The target is the universal stress protein UspA from Halobacteria.

Target sequence: MQFLVGTDSVHTTAAICDYLERRATPEDDVSVIAAFPADDRVVRRDGQEALNVAPVRLATVGSVETDLREGEPAPVLLEAAAEVDADEIVVGSRGGTSGSDVGVGSTTRDLLEAASWPVVVVPIPELD

Starting minibinder sequence: SELKEKLAEGFLKAAGLEGNSELEKEARKFFMELLEAAAKAESREEVKEILREYFRKYPQYAELFGGDGERFIEATADWFYRKLR

Backbone model:
Amino acid sequence: MQFLVGTDSVHTTAAICDYLERRATPEDDVSVIAAFPADDRVVRRDGQEALNVAPVRLATVGSVETDLREGEPAPVLLEAAAEVDADEIVVGSRGGTSGSDVGVGSTTRDLLEAASWPVVVVPIPELD
Amino acid sequence: SELKEKLAEGFLKAAGLEGNSELEKEARKFFMELLEAAAKAESREEVKEILREYFRKYPQYAELFGGDGERFIEATADWFYRKLR
Repeated sequence: MQFLVGTDSVHTTAAICDYLERRATPEDDVSVIAAFPADDRVVRRDGQEALNVAPVRLATVGSVETDLREGEPAPVLLEAAAEVDADEIVVGSRGGTSGSDVGVGSTTRDLLEAASWPVVVVPIPELD
Repeated sequence: SELKEKLAEGFLKAAGLEGNSELEKEARKFFMELLEAAAKAESREEVKEILREYFRKYPQYAELFGGDGERFIEATADWFYRKLR
């Protein structure tokens, strides 16, 4: 299978990788995408740091590719999913830098409304 | 030891270093030494210090491995500690 992962934080990537370690096989491929707004050096750095977790945690899972892209998160993820012919999109229930205390993050809501692929939403534990 | 070798092979693949080059041999040694040191650590904090030391000493491998940021180190140290036990 080809998984497309969307992430914006180390915390989100770690949770998604914990899920994928139990689901993915060595024959599967994982593409991990982080989006950043133009001229936002902090979000760009946080995105790259988030991407770096995946090759480490999924080292025993087939192919792992990461890419850091400029743009709005949901459109970026949908475009990437089409590019790799994804079988499913995997995202967190909330973003790592989101100010939301409750509920599903806006990127995940946008994906659920727009995606023509299965979307898996992984619960993201809160940091203490 | 088999898990460490499998992880090191995965790291080489993710870094694009597969092949018979001197760079692959050097990177494999680095990954194995790091994994062996992490496996002997007695706490998550000790694994964090091991990662910081290795990244400081070998910055070229820190970039290949994907980072030396504190959040990355914390998440990676926790995972190494759990995975290698």

All structures here are predicted, and every binding outcome is computed from them, not measured.

Round 1. How does p.Phe72Val with p.Trp79Arg look for predicted binding? In binder helix 5, Phe72 lies against target Glu49, Asn52, Val53 and Val56, while Trp79 touches target Val56 and Arg57 and hydrogen-bonds to Glu21.

Prediction: Very poor; modelled binding deteriorates sharply, and the starting design stays. The variant cannot be placed reliably on the target. Removing both aromatic rings probably strips away too much packing surface.

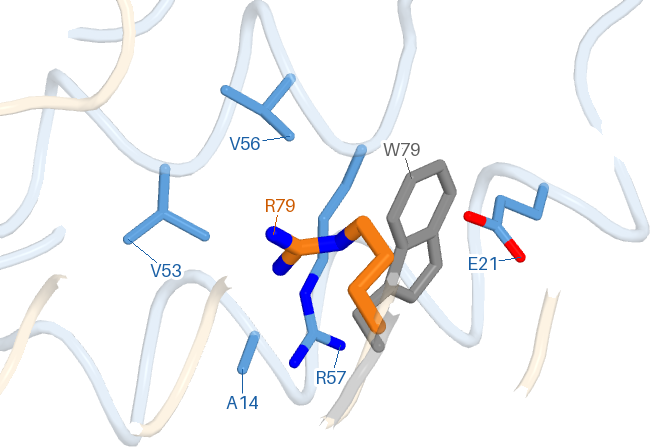
Binder p.Trp79Arg laid onto the earlier pose near target Glu21, Val56 and Arg57, with the old side chain gray, the new one orange and target residues blue. These views use one predicted model apiece and draw its polar contacts as dashes; the text follows the consensus of the predictions, so the two can differ.

Round 2. What does p.Gly66Lys do to predicted affinity? Gly66, in a binder loop, makes a backbone hydrogen bond to target Asn52.

Prediction: It raises computed affinity greatly, giving the best design so far. Lys66 forms a salt bridge with target Asp46 and rests against Glu49. The binder shifts, bringing its Lys13 to target Pro55 and Val64, and its Ala14 to target Asn52. Both the charge pairing and the new placement may contribute.

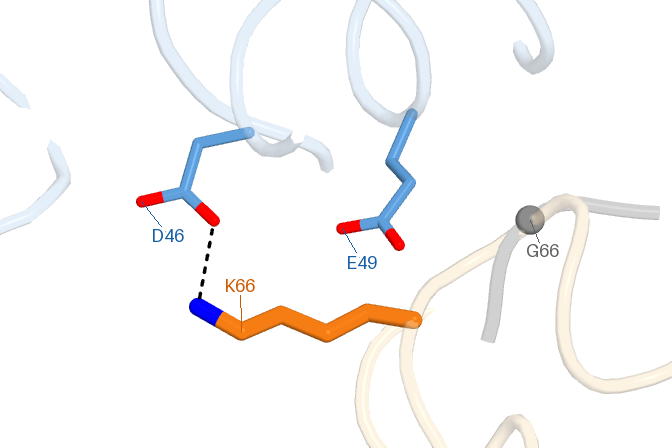
Binder p.Gly66Lys beside target Asp46 and Glu49, with the old binder laid onto the new pose.

Round 3. Does combining p.Lys66Gly and p.Thr76Asp enhance modelled affinity over the best design so far? Binder Lys66 pairs with target Asp46, while Thr76 in helix 5 only grazes target Arg57.

Prediction: Yes, predicted affinity is enhanced, and both mutations are kept. Gly66 gives up the salt bridge, but Asp76 forms one with target Arg57, and binder Phe80 meets target Val56. Asp76 is now the only difference from the starting sequence, so it accounts for the gain over that design, probably through charge pairing.

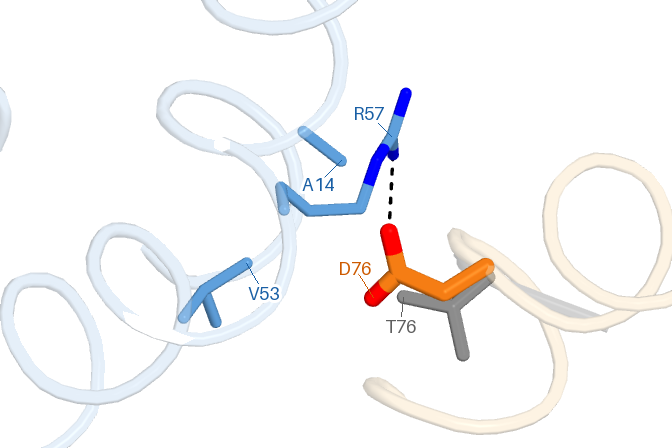
Binder p.Thr76Asp with target Ala14, Val53 and Arg57.

Round 4. Is a variant with p.Phe11Val and p.Asp76His predicted to bind better or worse than the best design so far? Phe11 in binder helix 1 rests on target Val56, and Asp76 pairs with target Arg57.

Prediction: Much worse; expected binding drops, and neither is kept. Val11 still touches target Val56, while His76 lies against target Val53 and Val56 instead of Arg57. The lost salt bridge is a likely cause, though the smaller side chain at binder position 11 may share the blame.

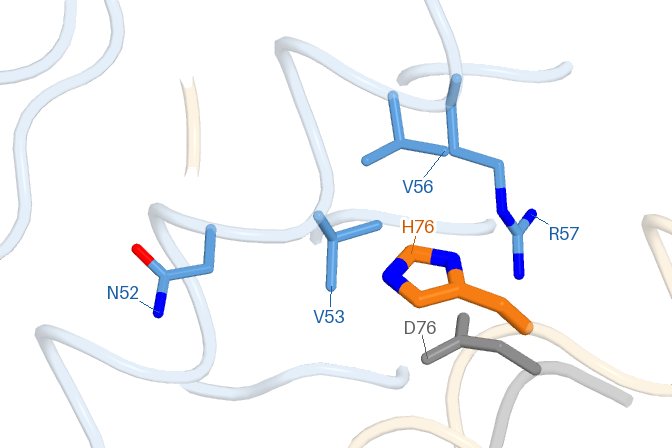
Binder p.Asp76His near target Val53, Val56 and Arg57, with the old binder laid onto the new pose.

Round 5. How do p.Leu7Glu and p.Lys13Arg together change predicted binding? In binder helix 1, Leu7 brushes target Val56 and Ala59, and Lys13 leans on target Pro55.

Prediction: They erode modelled binding and are discarded. Arg13 keeps the proline contact and hydrogen-bonds to the backbone of target Val64, while Glu7 makes only glancing contacts. Binder Lys83 loses its salt bridge to target Glu21. A carboxylate may be ill suited to the largely nonpolar patch facing Glu7, but the two effects are not separated.

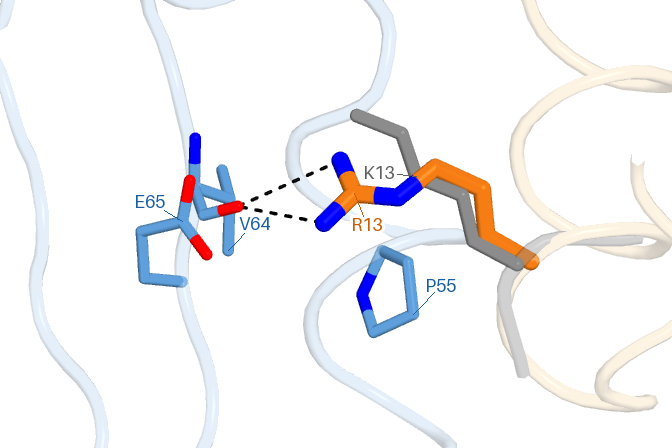
Binder p.Lys13Arg with target Pro55, Val64 and Glu65.

Round 6. True or false: p.Leu64Phe with p.Phe65Arg is expected to cost some binding? In binder helix 4, Leu64 makes a backbone hydrogen bond to target Asn52, and Phe65 sits against target Asn52 and Val53.

Prediction: True; much of the computed binding is lost, and the pair is dropped. Phe64 preserves the hydrogen bond and presses on target Asn52, but Arg65 merely skims target Val56. Trading a well-seated ring for a flexible, charged side chain is the likelier problem.

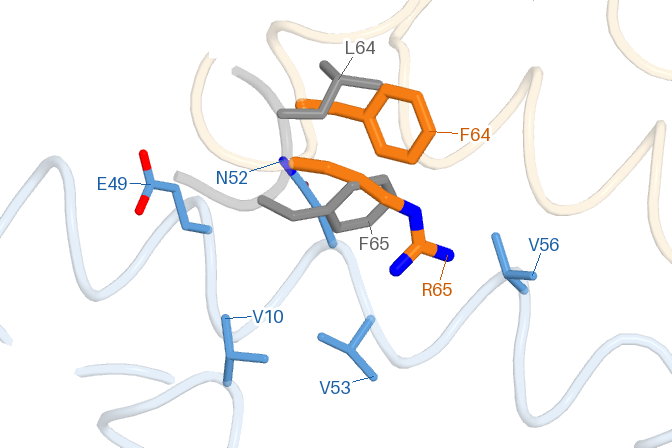
Binder p.Leu64Phe and p.Phe65Arg near target Asn52, Val53 and Val56.

Round 7. How does p.Gly10Ala look for modelled binding? Gly10 in binder helix 1 has only faint contact with target Pro55 and Val56.

Prediction: Poor; predicted binding deteriorates, so glycine stays. Ala10 lightly touches the same residues and target Ala59. These contacts do not explain the loss, though glycine may let the helix sit closer to the target.

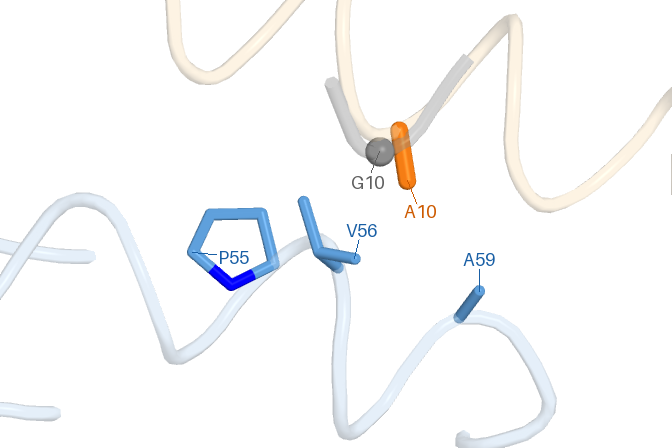
Binder p.Gly10Ala with target Pro55, Val56 and Ala59.

Round 8. What do p.Gly10Trp and p.Leu64Asn do to predicted affinity? Binder Gly10 grazes target Pro55 and Val56, and binder Leu64 has its backbone hydrogen bond to target Asn52.

Prediction: They lower modelled affinity greatly and are not kept. Asn64 retains that bond, and Trp10 lies across target Asn52, Pro55 and Val56. However, binder Phe11, Lys13 and Ala14 lose their contacts with that same patch, suggesting that the bulky ring displaces its neighbours.

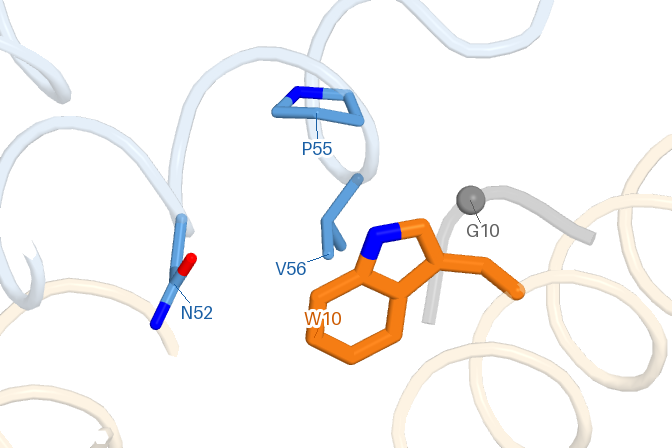
Binder p.Gly10Trp with target Asn52, Pro55 and Val56.

Round 9. Does the variant with p.Gly10Val and p.Lys83His show enhanced predicted affinity? Binder Gly10 faces target Pro55 and Val56, while Lys83 in helix 5 forms a salt bridge with target Glu21.

Prediction: No, computed affinity is diminished, and the round 3 design stays. Val10 settles against both residues, but binder Lys13 and Ala14 again lose contacts. His83 offers target Glu21 a hydrogen bond in place of the salt bridge. Crowding and weaker charge pairing could both contribute.

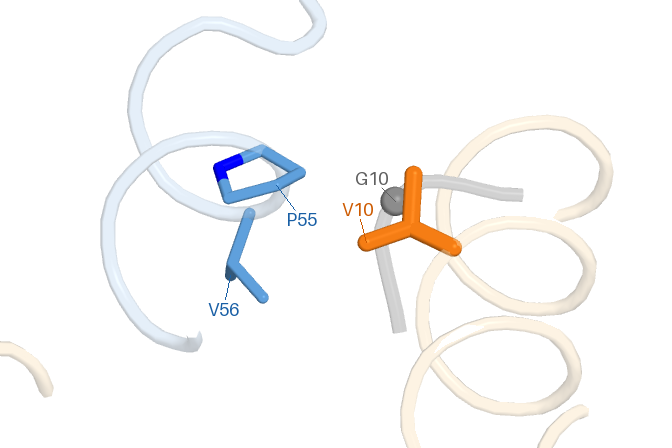
Binder p.Gly10Val with target Pro55 and Val56.

Round 10. Is a variant with p.Ala75Asp and p.Trp79Tyr predicted to bind better or worse? In binder helix 5, Ala75 just reaches target Val10, Ala14 and Arg57, while Trp79 lies against target Glu21 and Arg57, hydrogen-bonding to the glutamate.

Prediction: Better; expected binding improves, and both mutations are carried forward. Asp75 hydrogen-bonds to target His11 and nestles against target Ala14. Tyr79 still covers target Glu21 and Arg57, now hydrogen-bonding to the latter's backbone. Binder Arg71 also gains contact with target His11 and Leu127. The pair seems to improve the polar fit while preserving an aromatic face, but neither mutation can be credited alone.

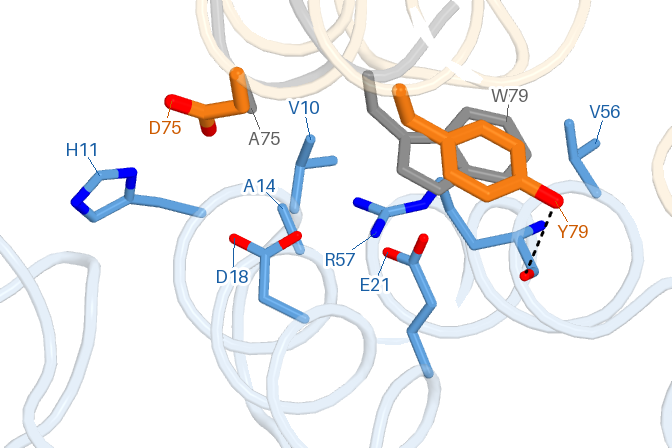
Binder p.Ala75Asp and p.Trp79Tyr near target His11, Ala14, Glu21 and Arg57.

Round 11. True or false: p.Arg71Ser with p.Asp76Ile is expected to cost some binding? Arg71 in binder helix 5 touches target Val10, His11 and Leu127, and Asp76 pairs with target Arg57.

Prediction: True; the predicted loss is large, and both are discarded. Ser71 reaches only target Val10, Ile76 meets target Val56, and binder Asp75 parts from target His11. As in round 4, losing the salt bridge to target Arg57 is a plausible cause.

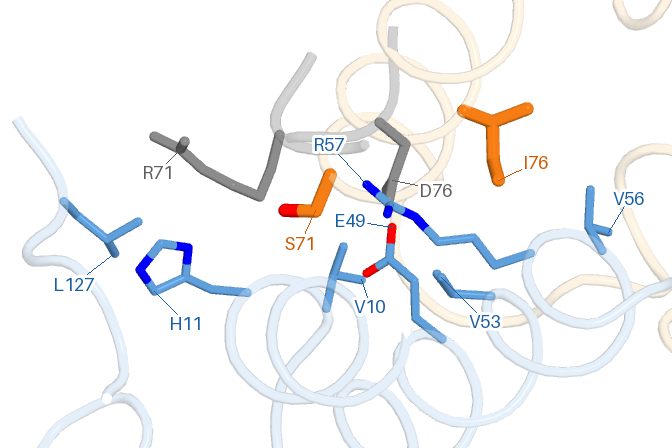
Binder p.Arg71Ser and p.Asp76Ile near target Val10, His11, Val56, Arg57 and Leu127.

Round 12. How does p.Arg71Thr look for predicted binding? Binder Arg71 again starts out against target Val10, His11 and Leu127.

Prediction: Unremarkable, with modelled binding about unchanged; arginine stays. Thr71 keeps contact with target Val10 and His11 but not Leu127. Neither length nor positive charge seems essential here, which points toward binder position 76 in round 11, although serine is not tested alone.

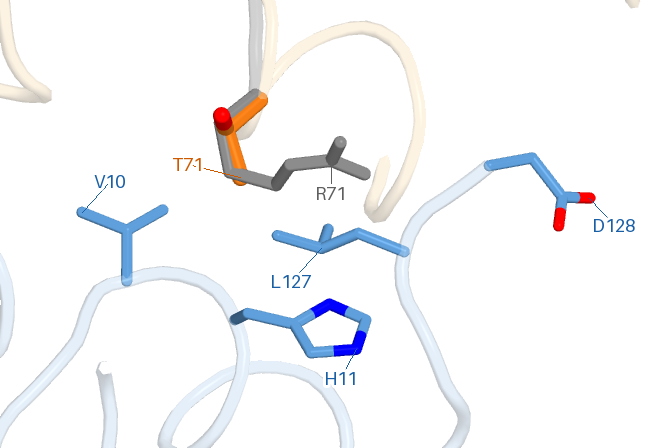
Binder p.Arg71Thr with target Val10, His11, Leu127 and Asp128.

Round 13. What does p.Leu3His do to predicted affinity? Leu3, early in binder helix 1, scarcely reaches target Thr60.

Prediction: Nothing meaningful; computed affinity holds steady, and leucine stays. Binder His3 and Lys6 now rest on target Thr60, while binder Tyr79 and Lys83 lose some contact with target Glu21. The gains and losses may cancel.

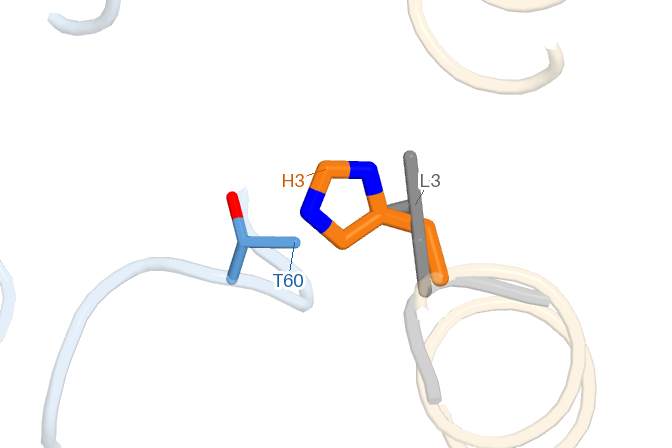
Binder p.Leu3His beside target Thr60.

Round 14. Does p.Glu2Arg enhance computed affinity over the best design so far? Glu2 in binder helix 1 has no consistent partner on the target.

Prediction: No, expected affinity is comparable, and the mutation is not kept. Arg2 finds no lasting partner either, so the charge reversal is probably too far from the interface to matter.

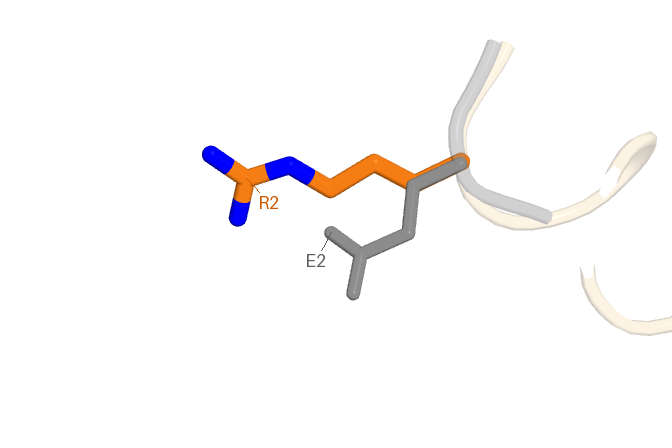
Binder p.Glu2Arg, with no target residue near enough to draw.

Round 15. Is the p.Ala14Ser variant expected to bind better or worse than the best design so far? Ala14 in binder helix 1 sits against target Asn52.

Prediction: Neither; predicted binding is about the same, and alanine stays. Ser14 keeps the contact and adds a hydrogen bond to the backbone of target Asn52, while binder Tyr79 loses its bond to the backbone of target Arg57. A new hydrogen bond may bring little when it replaces bonds to water or comes with a loss elsewhere.

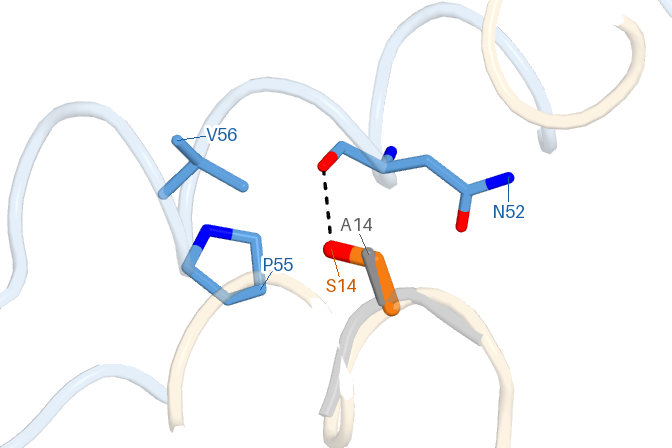
Binder p.Ala14Ser with target Asn52, Pro55 and Val56.

Round 16. How do p.Lys13His and p.Phe65His together change predicted binding? Binder Lys13 touches target Pro55 and hydrogen-bonds to the backbone of target Val64, while binder Phe65 covers target Asn52 and Val53.

Prediction: They erode modelled binding severely and are dropped. His13 preserves both interactions, but His65 has no stable contact, and binder Leu64 loses its hydrogen bond to target Asn52. Together with round 6, this suggests that binder position 65 needs a nonpolar side chain, though neither round changes it alone.

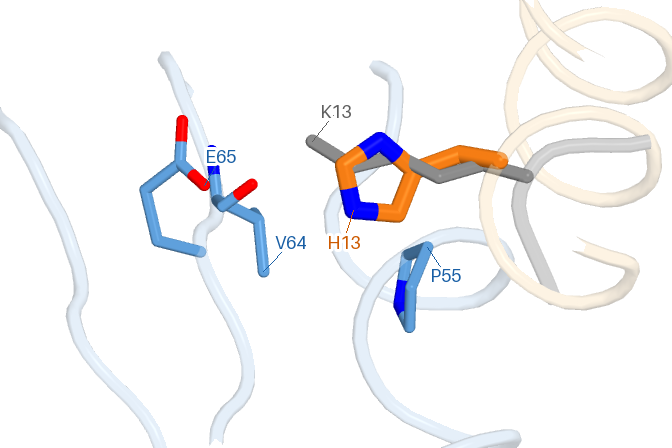
Binder p.Lys13His with target Pro55, Val64 and Glu65.

The best design overall comes from round 10 and carries p.Ala75Asp, p.Thr76Asp and p.Trp79Tyr. It is predicted to bind far better than the starting design, with a confidently modelled interface.

Final sequence: SELKEKLAEGFLKAAGLEGNSELEKEARKFFMELLEAAAKAESREEVKEILREYFRKYPQYAELFGGDGERFIEDDADYFYRKLR

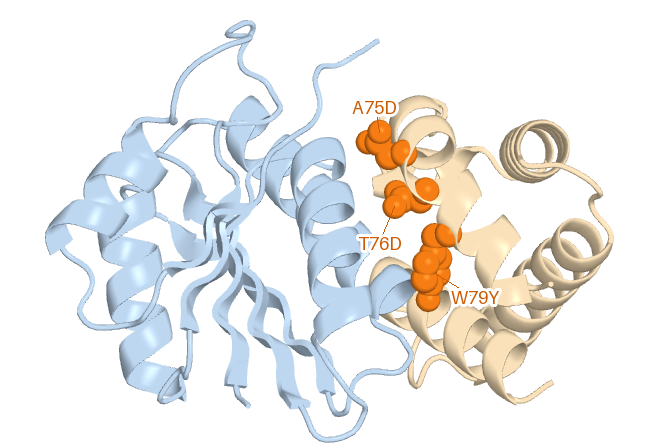
The whole final complex, with the target pale blue, the binder pale orange and side chains that differ from the start as orange spheres.

The predictions favor a binder whose helix 5 matches the target's polar groups. The clearest preference is aspartate at binder position 76, opposite target Arg57. Binder Asp75 and Tyr79 are favored as a pair, offering a hydrogen bond to target His11 and an aromatic face to target Glu21 and Arg57. Positive side chains at binder positions 82 and 83 pair with target Glu21.

They also favor nonpolar cover for target Val53 and Val56, supplied by binder Phe11, Phe65, Phe72 and Phe80. Glycine is preferred at binder position 10, apparently letting Lys13 and Ala14 reach target Pro55 and Asn52. Binder positions 2, 3, 14 and 71 tolerate the single mutations tried, without predicted gain.

The predictions argue against adding a side chain at binder position 10. On the less direct evidence of paired mutations, they also argue against removing the binder's Asp76, making its position 65 polar or charged, or giving up its aromatic rings at positions 72 and 79 together.